# Changing an antibody Fv against a Paenibacillus regulator

The target is a helix-turn-helix transcriptional regulator from Paenibacillus sp. RUD330.

Target sequence, possibly a single domain: MTQVGQKLGERLTGERHRRGMDQHQFSDKLKISRAALSHYEKGRREPSLTLIASFADTLGVSCDYLLGRTSDPGNGGFRDE

Starting heavy (HC) and light (LC) chains, each numbered sequentially: VH: QVQLVQSGAEVKKPGSSVKVSCKASGGSVRRYIISWVRQAPGQGLEWMGWITPSVDVTNYAQKFQGRVIITADESSNTAYMELNSLKSEDTAVYYCAKIRVRYDPSNPSVPTFDLDIWGQGTMVTVSS VL: DIVLTQTPLSLPVSLGDQASISCRSSQSLVESDPNISLHWYLQKPGQSPKLLIYKISNRASGVPDRFSGSGSGTDFTLKISRVEAEDLGVYFCSQIGPFSPITFGAGTKLELK

Structure prediction before any mutation:
């Protein structure tokens, strides 16, 4: 289990929670199965590069944010406060 | 600072529909969760549902499922709540409110929500 | 749904009195979901509700320190040390989290004797 994969899973969970969605709603928006989402969120499975890019586009965040290279989700993420 | 301005009061007949608007200024509606709460005269507050415009996902209170439609239009920066098949019991002030999400990306497992900015309210009167 | 029970429903006071308002949840908020927060709102006559206290005990911006919140588990309290005329109105407790329906207490009307 990689540190990058764990961070990606945490970022996906965080983006789901702050948008007020359960896993069924989120997996539908990401165009993946709920089971796949559960594995990605827990870091048990890493999505393909194509999926990571698609997640970033759907959420309006950068790939760098999803991969844990920055704390700034960009213009499309929710803001605290 | 974000402000929410709602459409004006409406008088409706039973069986009709009403659509209340909630225009955001000082921020983009895409960045928020917009909630709808109503208050019948002399009564408490009742949550109706919310929309997350960035992903176009709605969550409705079970009581209103099937009668309420909550939408958002990013081009006009406006959220809408439509309530169908009106009854006299739907006479109330309808509020939109912005949910503030407190979230730390370094500890993402525990976001917290509160209703920090409220619109001025829209009185909807249902009478024959 | 989590039911919030407020007491009293009506609280007559004189200006300068201390006031205490109770909110009890039907189940422990933290044991139900650690993402659920308990808040207090004030609705002055003819106005929309405004956030007063968030996450049990934190005052919202511009709220005077005569307001304090406390509690845990199922029992929560809002106190006003010295009631002023601008404090009159209806106080609501509320619970909210990312996965549960928002619920409100029935309200406590703070009014002059």

Every structure and outcome here is computed, and none has been measured.

## 1. HC F113W

HC F113, in CDR-H3, rests against target R18 and G20. What does a larger ring do here?

The change is predicted to be tolerated, with no clear gain, so the starting design remains the template. W113 keeps G20 but leaves R18, and contacts gained and lost elsewhere may cancel out.

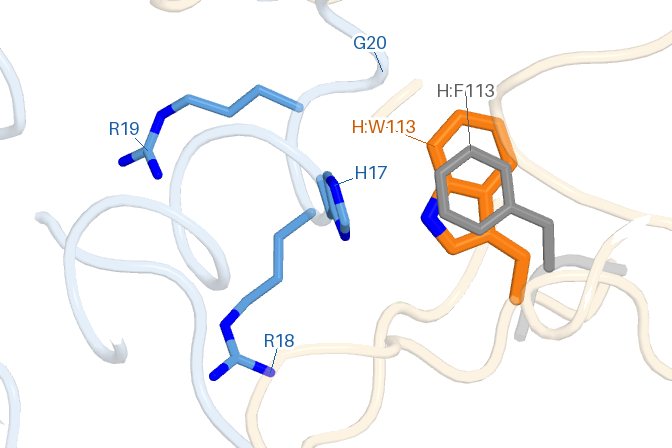
HC F113W, with the old side chain in gray, the new in orange and target H17, R18, R19 and G20 in blue. In every panel, a dashed line is a polar contact in that particular model; the text goes by what most predictions agree on, which may be fewer bonds.

## 2. HC S54I and Y103P

In CDR-H2, S54 hydrogen-bonds to target R19. In CDR-H3, Y103 lies against target G14 and R18 and makes a backbone hydrogen bond to D80. How do isoleucine and proline compare?

The variant is predicted to bind worse and is dropped. It cannot be placed reliably on the target. Losing the serine hydroxyl or the tyrosine ring could be responsible.

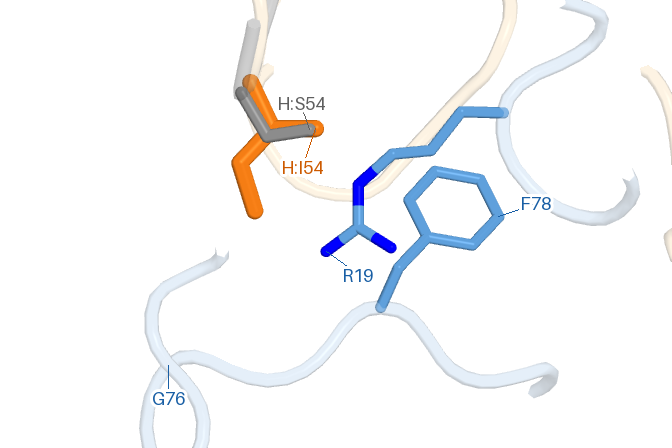
HC S54I with target R19, G76 and F78.

## 3. HC T52I and T58S

Within CDR-H2, T52 sits against target R19 and hydrogen-bonds to its backbone, while T58 only grazes target Q25. What follows from changing both threonines?

By the model, this variant is less likely to bind, and the template stands. Its position is uncertain. Isoleucine has no hydroxyl to offer the R19 backbone, a plausible cost, though T58S may contribute.

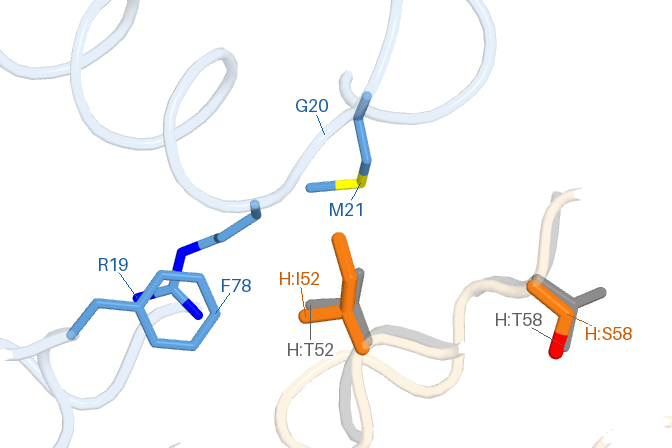
HC T52I and T58S, laid onto the template's pose, with target R19, G20, M21 and F78.

## 4. HC D56E and R102V

D56 in CDR-H2 brushes target K29, and R102 in CDR-H3 brushes target D80 and E81. Do such marginal residues matter?

The pair is predicted to be harmful and is discarded. No dependable binding arrangement emerges. Valine removes a positive charge near the target's acidic tail, but such faint contacts leave the cause unclear.

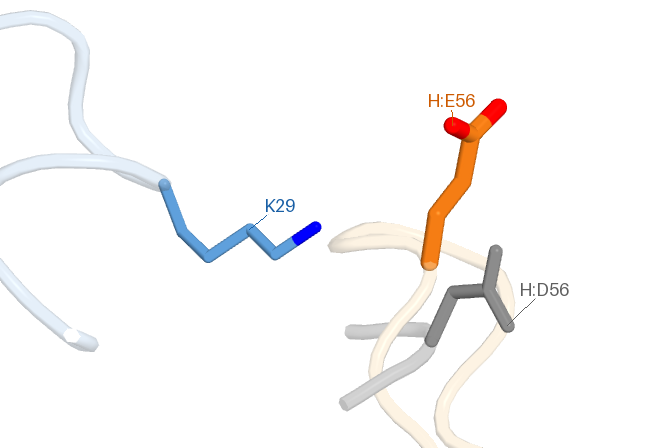
HC D56E with target K29.

## 5. HC S109I

S109, in CDR-H3, makes only glancing contact with target H17. What happens with a larger, nonpolar side chain?

This variant is predicted to bind better and becomes the template. I109 settles against target T13 and makes a backbone hydrogen bond to H17, while HC P108 gains one to R18. Isoleucine probably covers helix surface that serine could not reach, steadying the loop.

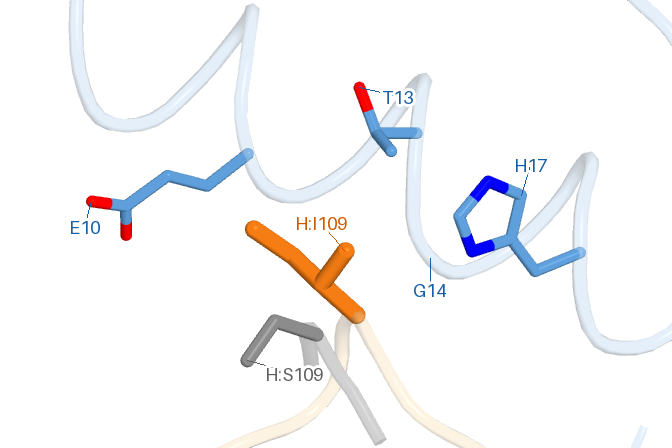
HC S109I with target E10, T13, G14 and H17.

## 6. HC V55I

V55, in CDR-H2, nestles against target M21 and makes a backbone hydrogen bond to K29. Does one more carbon make a difference?

The change is predicted to be severely damaging, so valine stays. The model finds no convincing placement, which suggests little spare room beside M21.

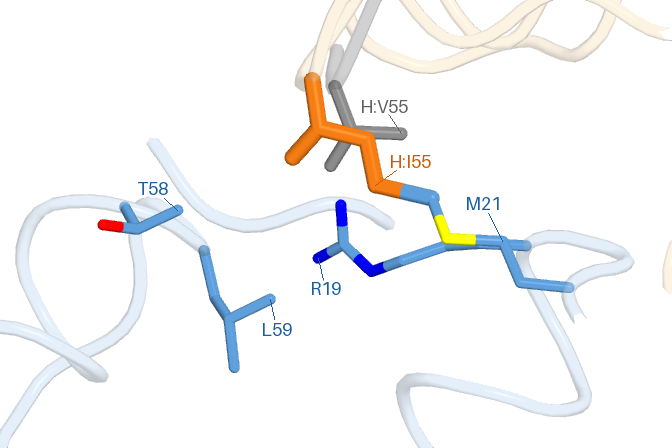
HC V55I with target R19, M21, T58 and L59.

## 7. HC I109V

I109 contacts target T13, and its backbone bonds to H17. How does the shorter valine fare?

It is inferior by the score, and isoleucine is retained. V109 preserves both interactions and also meets target E10, so the contacts do not explain the decline. Perhaps it buries less surface.

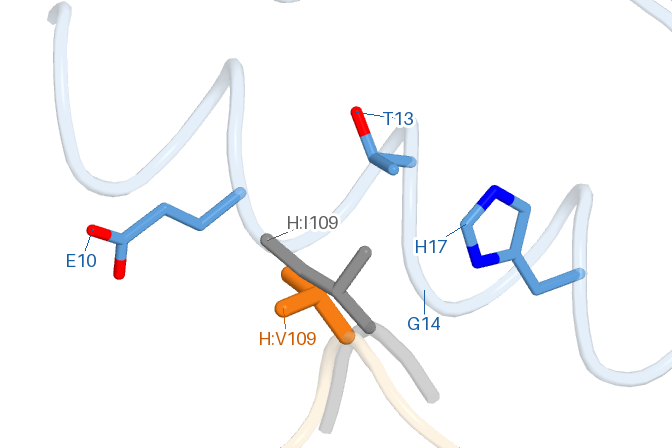
HC I109V with target E10, T13, G14 and H17.

## 8. HC V55Y and P111L

V55 meets target M21 and K29, while P111 in CDR-H3 leans on target H17 and R18. What does extra bulk do at both sites?

The variant is predicted to bind much worse and is set aside. Its docking is unresolved. Tyrosine may crowd position 55, as isoleucine seemed to, and losing proline may loosen CDR-H3.

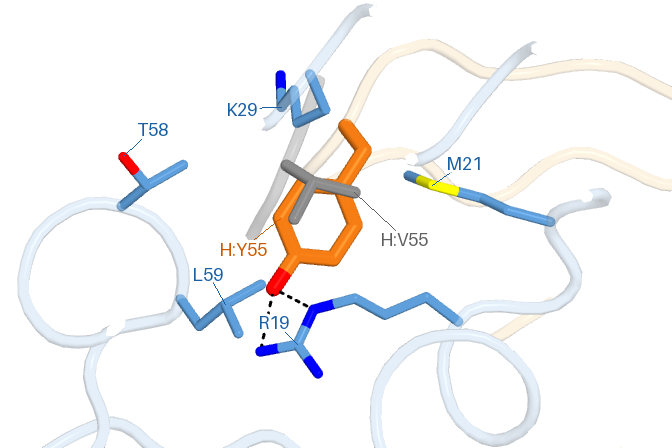
HC V55Y with target R19, M21, K29, T58 and L59.

## 9. HC T52I and K98R

T52 bonds to the target's R19 backbone, whereas K98, at the base of CDR-H3, has no lasting target contact. How does T52I fare with this companion?

Binding is far less likely, by the model, and neither change is kept. Again no reliable complex forms. Both T52I variants remove the hydroxyl, which casts suspicion on that change without isolating it.

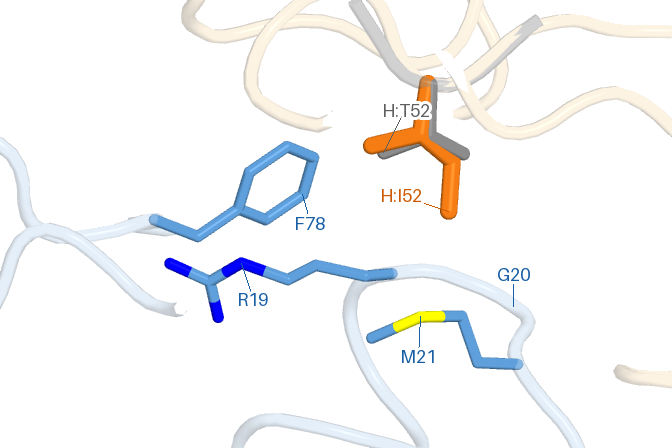
HC T52I, laid onto the template's pose, with target R19, G20, M21 and F78.

## 10. HC P111D and LC F99Q

HC P111 touches target H17 and R18, and LC F99, in CDR-L3, touches target H17 and M21. Would polar side chains suit these sites?

Together they are predicted to be very harmful, leaving the template unchanged. The variant has no trustworthy placement. Removing rings from around H17 probably sacrifices close packing, though either change could dominate.

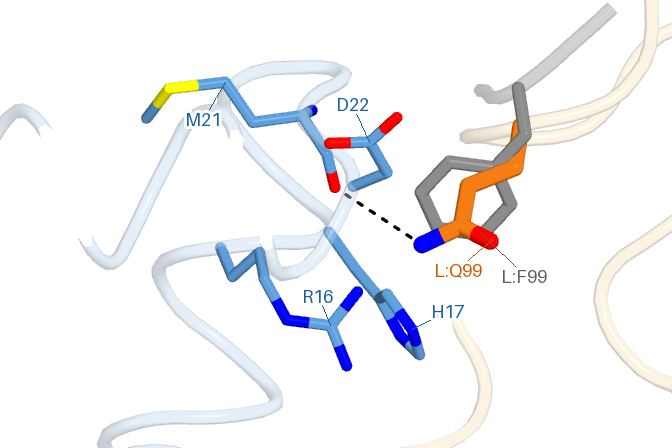
LC F99Q with target R16, H17, M21 and D22.

## 11. HC T52N and V110Y

T52 still touches target R19 and bonds to its backbone, while V110 in CDR-H3 has no consistent partner. What do an amide and an aromatic ring bring?

The pair is predicted to be strongly advantageous, and this variant becomes the template. N52 keeps the bond to the R19 backbone and meets target F78, while Y110 lies against target H17. HC W50 now reaches target G20, and HC K98 forms a salt bridge with target D80, although HC V55 loses its backbone bond to K29. Preserving a polar anchor while adding packing may explain the gain, but neither change can take the credit alone.

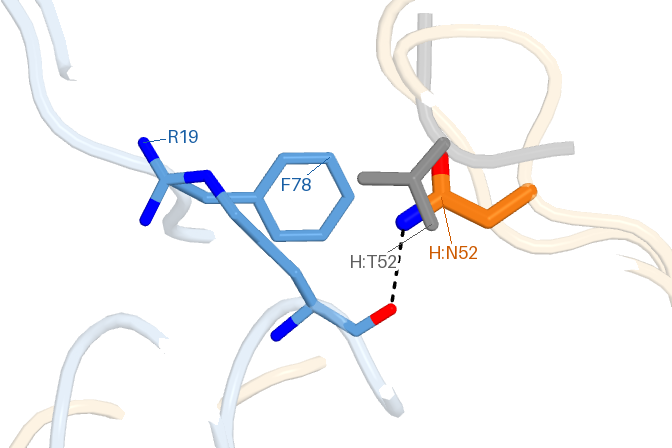
HC T52N with target R19 and F78.

## 12. HC I33V

I33, in CDR-H1, presses against target F78. Can a shorter side chain do the same job?

The variant is far inferior by the score, so I33 stays. Valine scarcely reaches F78, and HC W50 and V55 lose their packing with target G20 and K29. Isoleucine's reach seems to help seat the neighboring loop too.

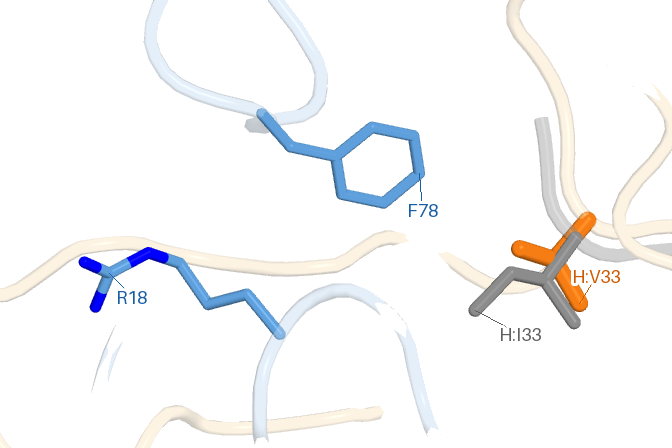
HC I33V with target R18 and F78.

## 13. HC R31H and P108N

R31 in CDR-H1 skims target F78 and R79, while the backbone of P108 in CDR-H3 bonds to target R18. What comes of replacing both?

Much worse binding is predicted, and both changes are dropped. H31 remains peripheral, N108 has no persistent contact, and HC V101 and Y103 lose hydrogen bonds to the backbone of target D80 and S71. Proline may have held the loop in shape, though R31H could share the blame.

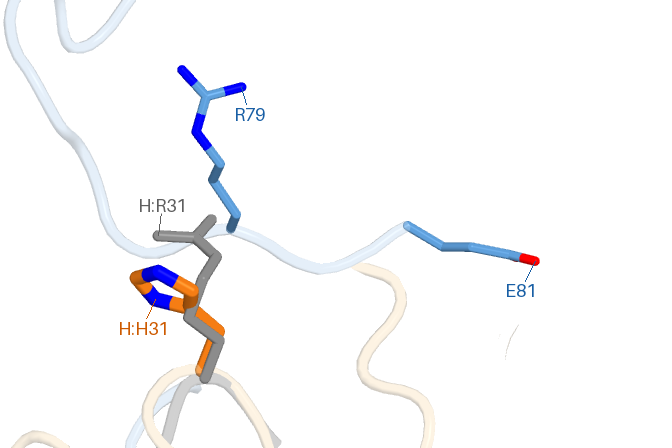
HC R31H with target R79 and E81.

## 14. HC S54I

In this template, S54 only just reaches target F78. What does isoleucine do on its own?

It is predicted to be highly damaging, so serine remains. I54 gains packing against target R19, but HC I33 and N52 lose F78, and HC W50 loses G20. The bulkier residue apparently displaces its neighbors, so one new contact can come at a high price.

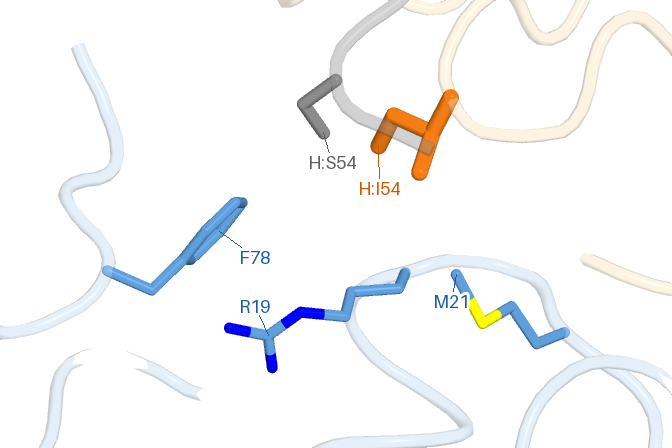
HC S54I with target R19, M21 and F78.

## 15. HC V101I

V101, in CDR-H3, contacts target R18 and F78 and shares a backbone-to-backbone hydrogen bond with D80. How does added length affect this arrangement?

The model makes this variant far less likely to bind, and valine is kept. I101 still meets R18 and F78, but the D80 bond disappears. The extra carbon may push the backbones apart.

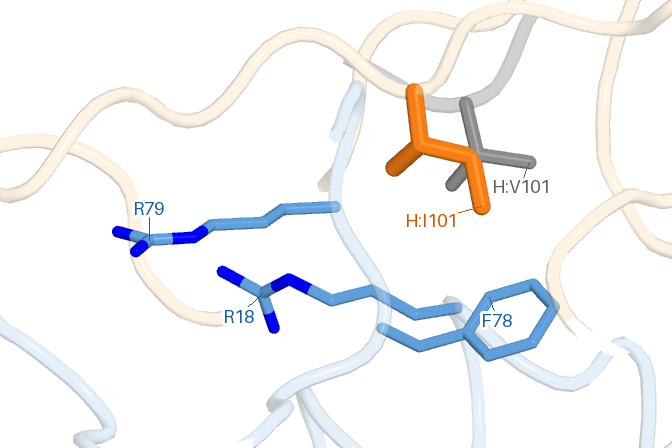
HC V101I with target R18, F78 and R79.

## 16. HC F113W

F113 now rests against target R18 alone. What does tryptophan do in these surroundings?

The change is predicted to be helpful and is carried forward. W113 trades R18 for target G20, whose lack of a side chain may let a broad ring approach closely. The same change was neutral in variant 1, so its value appears to depend on the intervening changes.

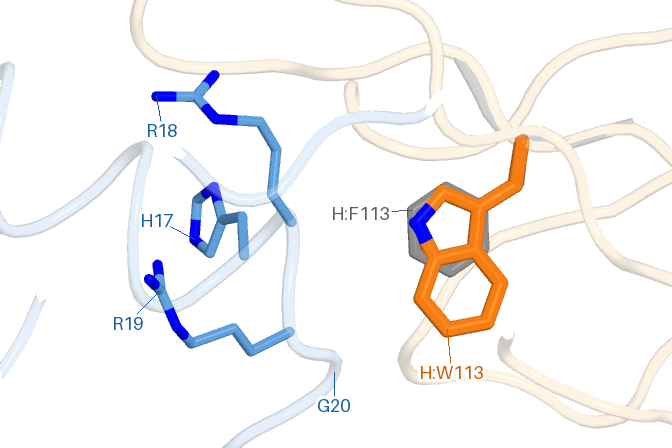
HC F113W with target H17, R18, R19 and G20.

## What the predictions favor

The best design carries HC T52N, S109I, V110Y and F113W. It is predicted to bind far better than the starting design, with a confidently modelled interface.

Final sequences: VH: QVQLVQSGAEVKKPGSSVKVSCKASGGSVRRYIISWVRQAPGQGLEWMGWINPSVDVTNYAQKFQGRVIITADESSNTAYMELNSLKSEDTAVYYCAKIRVRYDPSNPIYPTWDLDIWGQGTMVTVSS VL: DIVLTQTPLSLPVSLGDQASISCRSSQSLVESDPNISLHWYLQKPGQSPKLLIYKISNRASGVPDRFSGSGSGTDFTLKISRVEAEDLGVYFCSQIGPFSPITFGAGTKLELK

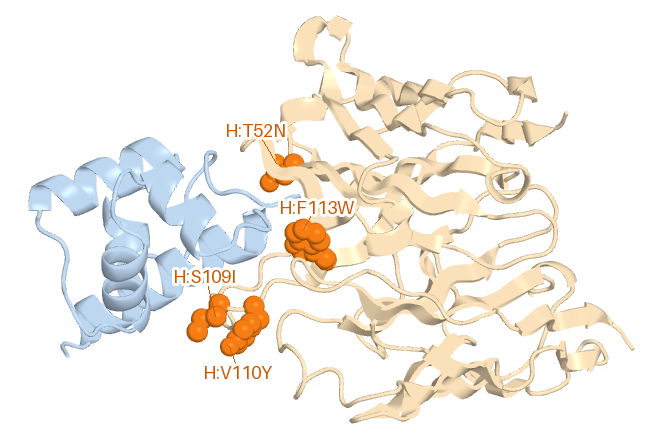
The final complex, with the target in pale blue, the binder in pale orange and side chains that differ from the start as orange spheres.

Along the target helix bearing T13, H17 and R18, the predictions favor isoleucine at HC 109 and rings around H17, supplied by HC Y110, HC P111 and LC F99. Target G20 suits broad aromatics, here HC W50 and W113. The R19 backbone appears to want a small polar partner such as HC N52, and M21 is met by compact valines at HC 55 and 57.

At the target's tail, the predictions favor isoleucine at HC 33 against F78 and valine at HC 101, whose backbone pairs with D80. HC K98 supplies the opposite charge to D80.

They argue against enlarging HC 54, 55 or 101 and against shortening HC I33 or I109. Less certainly, because the evidence comes from paired changes, they discourage a nonpolar residue at HC 52 and the loss of HC Y103, P108, P111 or LC F99.